Student: The target is a protein from unclassified Gemmatimonadota that contains an RNA polymerase sigma-70 region 2 domain.

Its sequence is: MSVMLEPQPSQRPLIPDAALLRRVIHRDRAALIELERRHRPSLYAKAYSILMDSTLAERVVQEVFAQLWFSAERFVVRRNLWSWLRLLVVDLARAELMSRDARYARFHICWTEDD

The starting minibinder, 94 residues long, is: DRRFRRRLRQIRERLQQIQSQAAAAMRSRQPGDPRQFLQALQQVSELQDELFEMLDEMADEDEAENEEIEREAEEILRRMFQLTARLFRYLRAA

Predicted starting complex, target first:
């Protein structure tokens, strides 16, 4: 009987980001969900470090994954996916910070809007 | 190569430190300061940057012997993802 430490982590294989991205290009939502589980916390931390606002940071991270879903081909592997997601979340967080004193872009308002 | 193994060992050691600090905060029954969990998430995100940069550098080199390093890096990456998911749950619960 081997000693199992508290971390009985999933023993499932770690599917590479590139393989998940190819599945997203073919509209596989489960692959997007896994990329989101994997990267949302780190992306949130970067967005929050810029915005210092949890609601805005969550919205920016949602936009990252929306862009990934609708434009997955733009994230094609010329470098690792994390590097692209990191640059995108920083850019979106900075844009959100700049627009905070002006009217918000429709994307940020639309997710709270029930028509 | 030896430099990649050294960098990976340093990343592993720092991840263990973050895990230990986070575990102590998680055991505390005091209402967790969400900034402590956010700080840990930021530290893991920086390690993630370093690990992926190393993997990009390794991919640029010819190397039969990098399979061991790649397997270790995958294990570390899995632990990073598990830790970040756990930290995020605590941050959201605050």
């Amino acid at each position: 009987m081997s000693v199992m430490l508290e971390p009985q982590p999933s023993q499932r294989p770690l599917i590479p980001d590139a393989a998940l991205l190819r599945r997203v290009i073919h509209r596989d939502r489960a692959a997007l969900i896994e990329l989101e589980r994997r990267h949302r916390p780190s992306l949130y931390a970067k967005a929050y470090s810029i915005l210092m606002d949890s609601t805005l940071a969550e919205r920016v991270v949602q936009e990252v994954f929306a862009q990934l879903w609708f434009s997955a081909e733009r994230f094609v592997v010329r470098r690792n996916l994390w590097s692209w997601l990191r640059l995108l979340v920083v850019d979106l967080a900075r844009a959100e910070l700049m627009s905070r004193d002006a009217r918000y872009a429709r994307f940020h308002i639309c997710w709270t809007e029930d028509d | 190569d030896r430099r990649f193994r050294r960098r990976l060992r340093q990343i592993r050691e720092r991840l263990q430190q973050i895990q230990s600090q986070a575990a102590a905060a998680m055991r505390s029954r005091q209402p967790g300061d969400p900034r402590q969990f956010l700080q840990a998430l930021q530290q893991v995100s920086e390690l993630q940057d370093e690990l992926f940069e190393m993997l990009d550098e390794m991919a640029d080199e010819d190397e039969a012997e990098n399979e061991e390093i790649e397997r270790e890096a995958e294990e570390i990456l899995r632990r990073m993802f598990q830790l970040t998911a756990r930290l995020f749950r605590y941050l959201r619960a605050a």

Where do they meet?

Tutor: The binder's second and third helices lie against a mostly helical site, bordered by loops, that mixes aromatic, polar and charged side chains. All structures and binding effects here are computed predictions, not experimental measurements. Each design is made from, and compared with, the best one so far, which we call the template.

Student: What happens with Leu38Met and Arg78Tyr? The binder's Leu38 rests against target Tyr48, and its Arg78 against target Leu14.

Tutor: The pair is predicted to impair binding greatly. No reliable bound arrangement emerges, so there are no new contacts to tell us which mutation is responsible.

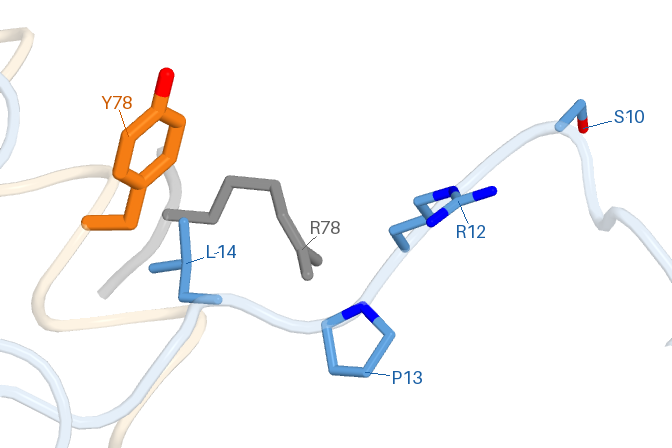
Arg78Tyr is shown with the old side chain gray, the new one orange, and target Ser10, Arg12, Pro13 and Leu14 blue. The close-ups each come from a single predicted structure, whose polar contacts are dashed; a bond that most other predictions lack is treated as absent in the text.

Student: Suppose Leu38Met comes with Phe88Ala, replacing a ring that lies against target Arg40, Pro41 and Tyr44?

Tutor: That is computed to be strongly unfavorable, again with no dependable placement. Alanine probably leaves that patch uncovered, but Leu38Met appears in both designs and may contribute.

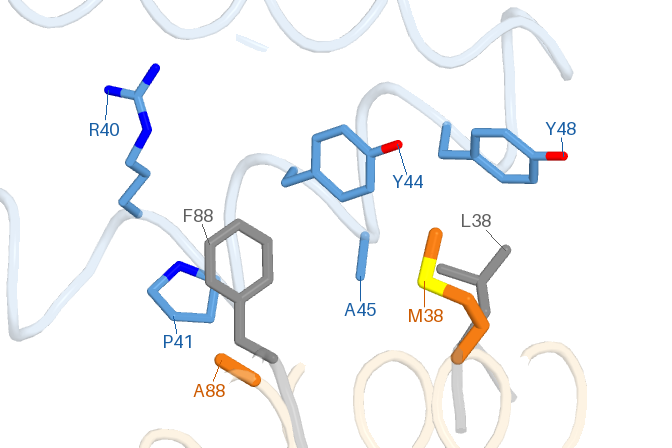
Leu38Met and Phe88Ala are shown with target Arg40, Pro41, Tyr44, Ala45 and Tyr48.

Student: How about Phe52Tyr with Glu74Tyr? In the binder's second helix, Phe52 touches target Asn80 and Trp82; in its third, Glu74 touches target Leu14.

Tutor: These are predicted to improve binding, and this design becomes the template. Tyr52 keeps both contacts and adds a hydrogen bond to target Asp17, while Tyr74 covers target Leu14 and Pro16. Either a hydroxyl meeting a carboxylate or a ring covering a nonpolar stretch could account for the gain.

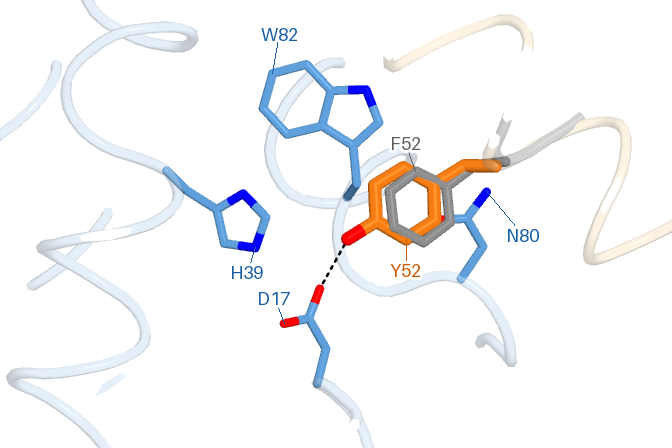
Phe52Tyr appears beside target Asp17, His39, Asn80 and Trp82.

Student: What of Glu57Asp and Phe81Trp? Binder Glu57 has no lasting target contact, whereas Phe81 sits among target Leu14, Arg38 and His39.

Tutor: Together they are computed to be unfavorable. Asp57 stays out of contact, Trp81 no longer touches target His39, and binder Asp49 loses its salt bridge to target Lys46. The larger ring may shift the fit in this design, though neither mutation is isolated.

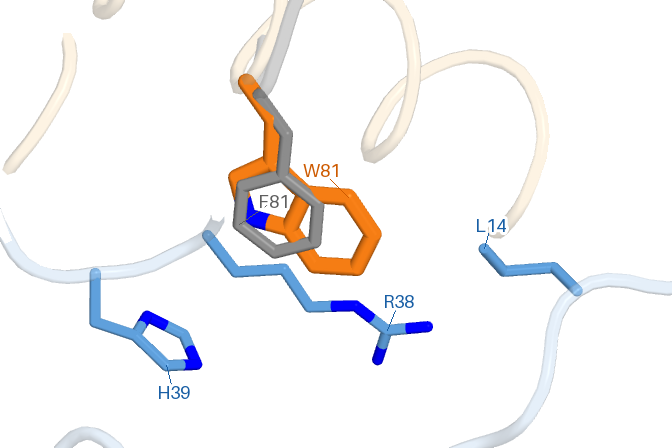
Phe81Trp is drawn with target Leu14, Arg38 and His39.

Student: And Glu57Asp with Phe88Tyr, at the ring facing target Arg40, Pro41 and Tyr44?

Tutor: Predicted binding is essentially unchanged, so the template stays. Tyr88 touches the same residues, with no hydrogen bond to the target from its hydroxyl. Asp57 still has no partner and looks harmless here.

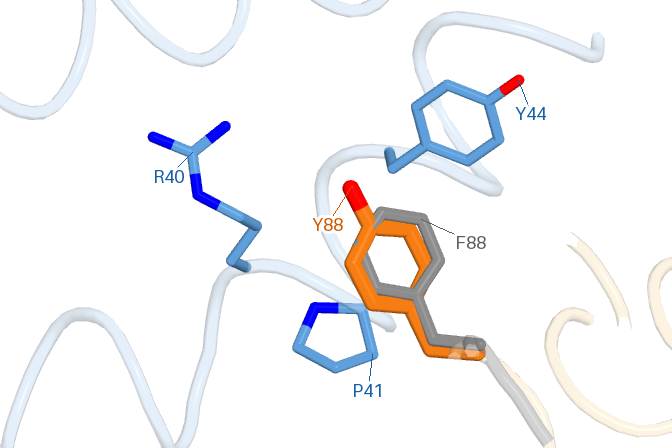
Phe88Tyr is shown against target Arg40, Pro41 and Tyr44.

Student: Take Leu38Trp and Phe81Leu. In the template, Leu38 meets target Ala45 and Tyr48, and Phe81 meets target Leu14, Arg38 and His39.

Tutor: This combination is predicted to impair binding severely. Trp38 keeps both neighbors, but Leu81 retains only target Arg38. Other contacts go too, including that of binder Leu41 with target Pro41. Leucine seems too small to replace the ring, although the bulk of Trp38 could also disturb the fit.

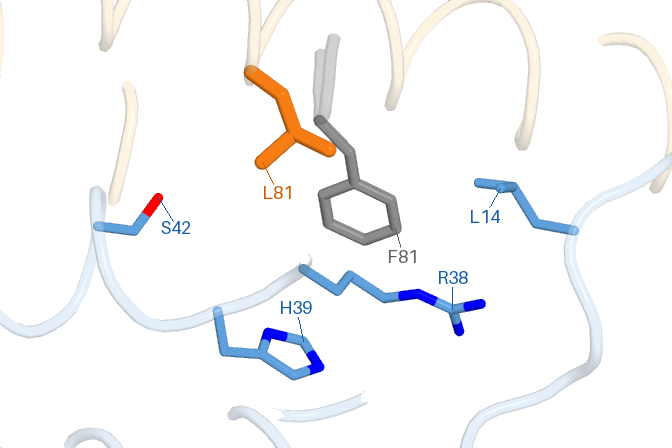
Phe81Leu appears with target Leu14, Arg38, His39 and Ser42.

Student: What about Gln48Arg and Tyr52Phe? Binder Gln48 hydrogen-bonds to target Ser42, Tyr52 does so to target Asp17, and both lean on target Trp82.

Tutor: They are computed to be highly unfavorable, and the binder cannot be placed with confidence. Phe52 gives up the hydroxyl, but the starting design forms an interface without it. That casts suspicion on Arg48, a long, positive side chain entering an already basic site.

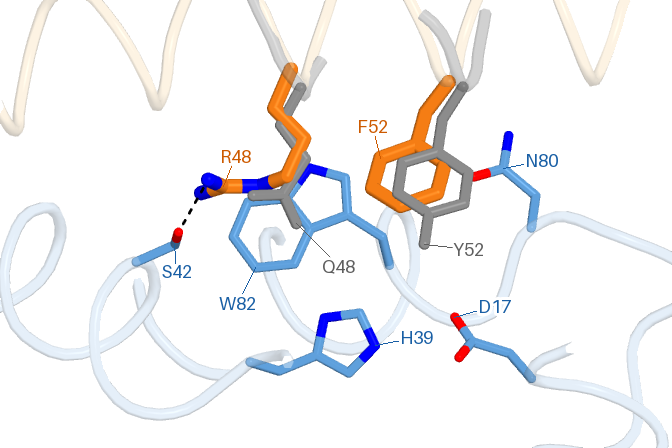
Tyr52Phe and Gln48Arg are drawn with target Asp17, His39, Ser42, Asn80 and Trp82.

Student: Suppose Phe81Trp, beside target Leu14, Arg38 and His39, is paired with Tyr90Arg, where the tyrosine has no regular partner?

Tutor: The computed effect is about neutral. Trp81 keeps all those neighbors this time, and Arg90 does not engage the target. Tryptophan can evidently fit, though the contacts don't explain why it behaves differently alongside Glu57Asp.

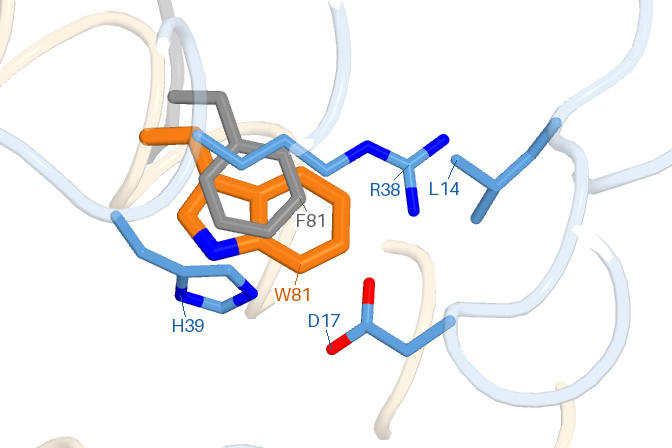
Phe81Trp is shown among target Leu14, Asp17, Arg38 and His39.

Student: How do Arg89Trp and Arg92Tyr fare? Binder Arg89 makes no consistent contact, while Arg92 forms a salt bridge with target Glu58.

Tutor: Binding is predicted to stay much the same. Trp89 finds no stable partner, and Tyr92 hydrogen-bonds to target Glu58 and touches target Tyr44. These contacts may offset losing both the salt bridge and a hydrogen bond from binder Arg78 to the backbone of target Arg12.

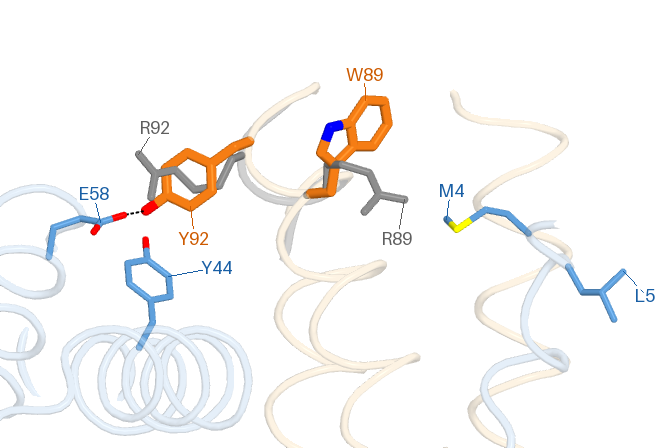
Arg92Tyr and Arg89Trp appear with target Met4, Leu5, Tyr44 and Glu58.

Student: And Arg89Glu with Tyr90Phe, where neither original residue holds on to the target?

Tutor: No real change in binding is predicted. The replacements don't engage it either, which probably explains why even a charge reversal is tolerated.

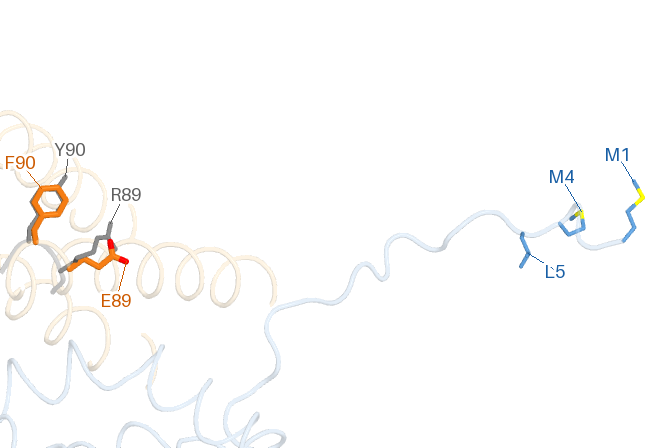
Arg89Glu and Tyr90Phe are drawn with target Met1, Met4 and Leu5.

Student: What follows from Leu41Phe and Tyr90Asp? Of the old residues, only Leu41 has a regular partner, target Pro41.

Tutor: The pair is computed to be roughly neutral. Asp90 remains unengaged, while Phe41 spreads over target Pro41, Ser42 and Ala45. Target Lys46 gains a hydrogen bond with binder Gln42 but loses its links to binder Ser45 and Asp49, and binder Gln48 loses its bond to target Ser42. Extra packing seems to be traded for polar contacts.

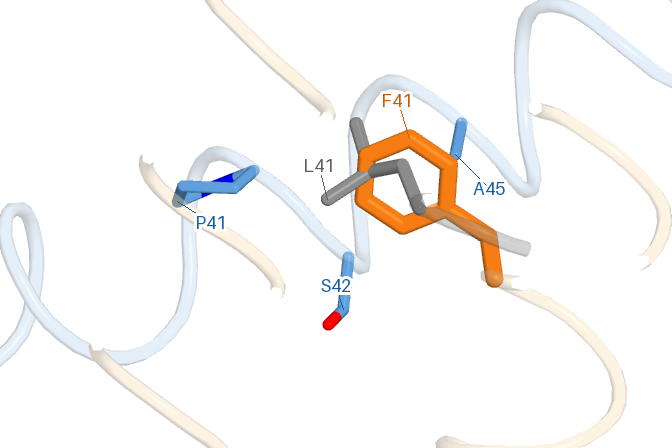
Leu41Phe is shown beside target Pro41, Ser42 and Ala45.

Student: Consider Tyr52Leu and Arg89Ala. Binder Tyr52 contacts target Asp17, Asn80 and Trp82, and Arg89 has no fixed partner.

Tutor: The mutations are predicted to impair binding sharply. Leu52 still touches target Asn80 and Trp82 but cannot hydrogen-bond to target Asp17. Since Ala89 makes no contact and that position tolerates other changes, losing the tyrosine's ring and hydroxyl is the likelier cause.

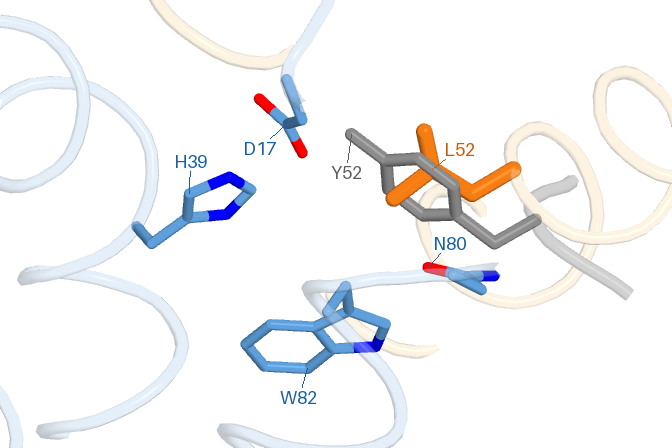
Tyr52Leu appears with target Asp17, His39, Asn80 and Trp82.

Student: What if Leu41Phe joins Phe88Met? Both old residues touch target Pro41, and Phe88 also reaches target Arg40 and Tyr44.

Tutor: Modelled binding holds about level. Phe41 again broadens its packing, and the same polar links disappear. Met88 keeps target Pro41 and Tyr44 but not Arg40, suggesting that a sizeable nonpolar chain can stand in for this ring.

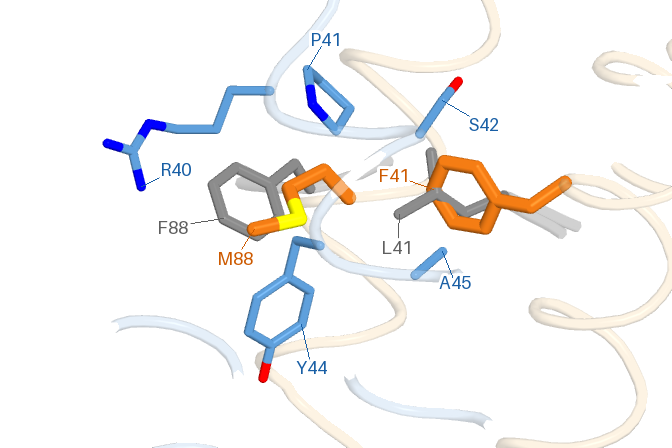
Phe88Met and Leu41Phe are drawn with target Arg40, Pro41, Ser42, Tyr44 and Ala45.

Student: How about Phe81Thr, at the ring among target Leu14, Arg38 and His39, with Arg89Leu at the unengaged arginine?

Tutor: That design is computed to be very unfavorable. Thr81 only grazes target Arg37 and Arg38, and Leu89 finds no partner. Binder Leu38, Leu41 and Asp49 also lose contacts. As with leucine at position 81, a smaller side chain apparently fails to keep the binder seated.

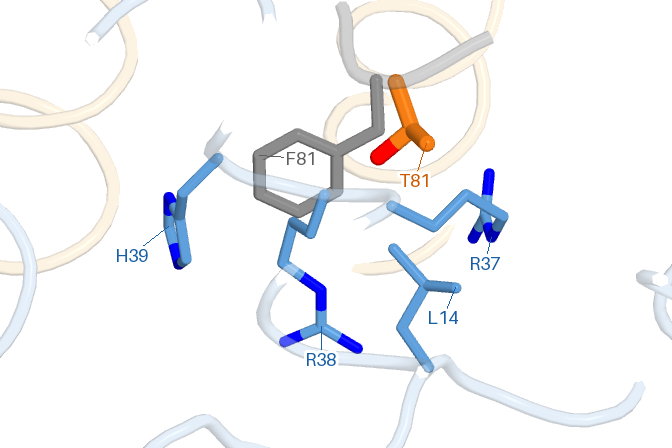
Phe81Thr is shown with target Leu14, Arg37, Arg38 and His39.

Student: And Asp56Gln with Leu77Asn? Binder Asp56 hydrogen-bonds to target Asn80, while Leu77 just brushes target Leu14.

Tutor: They are predicted to impair binding greatly, leaving no trustworthy bound structure. Glutamine may be too long for that hydrogen bond, or asparagine, a poor helix former, may unsettle the third helix. The two effects cannot be separated.

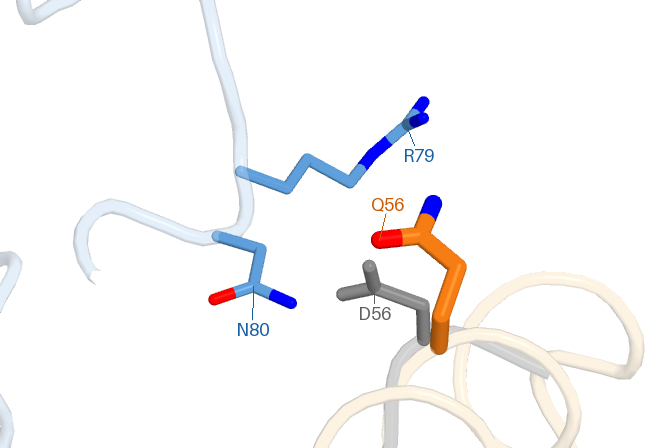
Asp56Gln is shown near target Arg79 and Asn80, with the variant laid onto the template's pose.

Student: What about Phe88Tyr with Leu91His? Binder Phe88 lies on target Arg40, Pro41 and Tyr44, and Leu91 touches that same tyrosine.

Tutor: This pair is computed to be favorable and is carried forward in the new template. Tyr88 keeps its packing and hydrogen-bonds to target Glu58, while His91 both touches and hydrogen-bonds to target Tyr44. Binder Gln42 also gains a bond to target Ser49. Because Phe88Tyr is neutral alongside Glu57Asp, the benefit probably comes from His91 or from the two rings acting together.

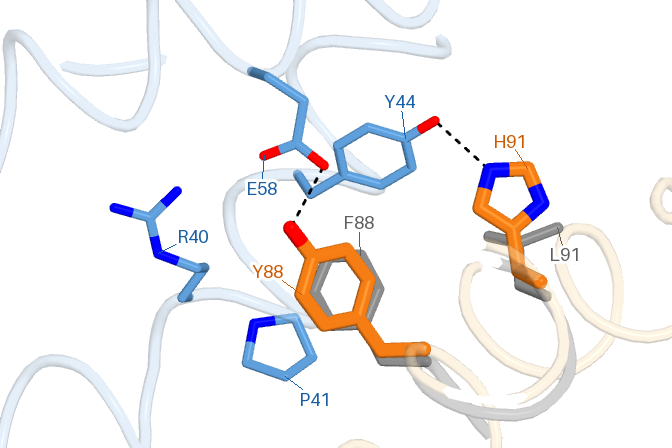
Phe88Tyr and Leu91His appear with target Arg40, Pro41, Tyr44 and Glu58.

Student: What do Glu57Asp and Glu65Ala do? Neither binder glutamate has a persistent target contact.

Tutor: They leave predicted binding about where it is. Both replacements also stay off the interface, so there is presumably little to gain or lose.

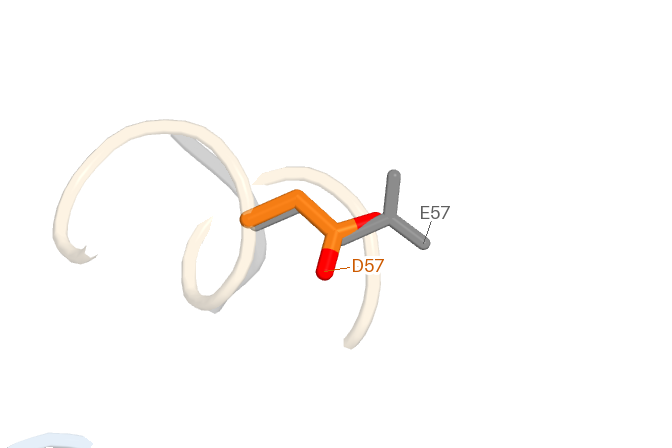
Glu57Asp is shown with no target residue near enough to draw.

Student: And Ser45Gln with Tyr52Lys? Binder Ser45 hydrogen-bonds to target Lys46 and the backbone of target Ser42. Tyr52 bonds to target Asp17 and rests against target His39, Asn80 and Trp82.

Tutor: These are predicted to impair binding heavily. Lys52 forms a salt bridge with target Asp17 but loses the ring's packing. Gln45 touches target Trp82 without making serine's hydrogen bonds, and binder Gln42 and Gln48 lose theirs too. A charge pair apparently cannot repay those losses, though either mutation could dominate.

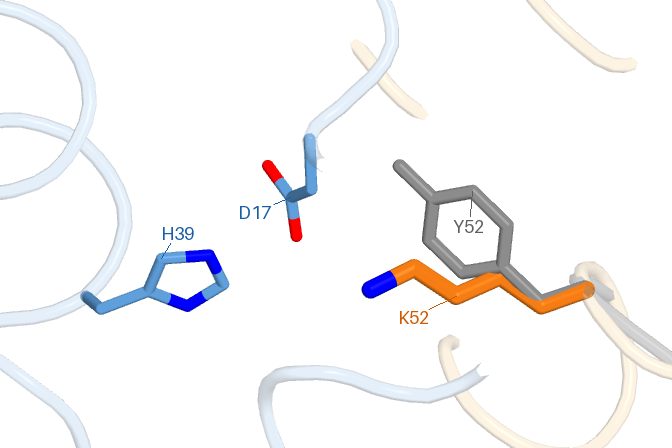
Tyr52Lys is drawn near target Asp17 and His39, with the old binder laid onto the new pose.

Student: Which design is best overall?

Tutor: The one carrying Phe52Tyr, Glu74Tyr, Phe88Tyr and Leu91His. Together they are predicted to improve binding greatly over the start, with a confidently modelled interface.

Its sequence is: DRRFRRRLRQIRERLQQIQSQAAAAMRSRQPGDPRQFLQALQQVSELQDELYEMLDEMADEDEAENEEIEREAYEILRRMFQLTARLYRYHRAA

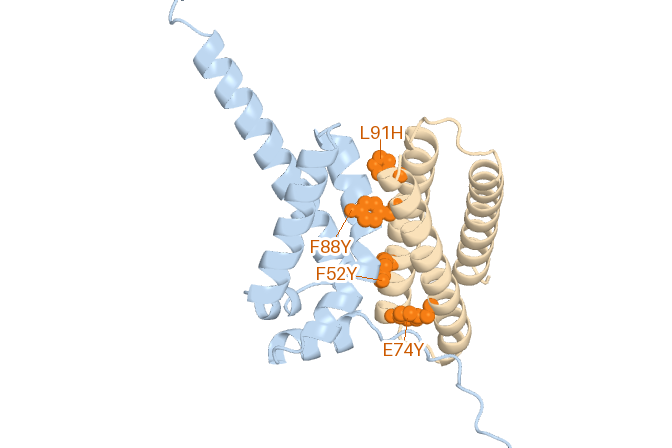
The final complex shows the target in pale blue and the binder in pale orange, with side chains that differ from the start as orange spheres.

Student: So what does this target want from a binder?

Tutor: The predictions favor aromatic packing combined with well-placed hydrogen bonds. Binder position 52 suits tyrosine, which reaches target Asp17 while lying against target Trp82. Position 81 needs a large ring, preferably phenylalanine, among target Leu14, Arg38 and His39. Tyr88 and His91 together suit target Tyr44 and Glu58. Tyr74 has no steady contact in the final model, so its contribution is uncertain.

Along the binder's second helix, they favor keeping Leu38 and Leu41 for nonpolar packing, Ser45 and Gln48 for hydrogen bonds around target Ser42, Asp49 for salt bridges to target Lys46 and Arg86, and Asp56 for target Asn80. This rests on contacts and paired mutations, so it is less certain.

They argue against nonaromatic residues at binder positions 52 and 81 and, more tentatively, against alanine at 88, methionine or tryptophan at 38, asparagine at 77, and longer side chains at 45, 48 and 56. Changes at 57, 65, 89 and 90, which make no lasting target contact, are expected to offer little.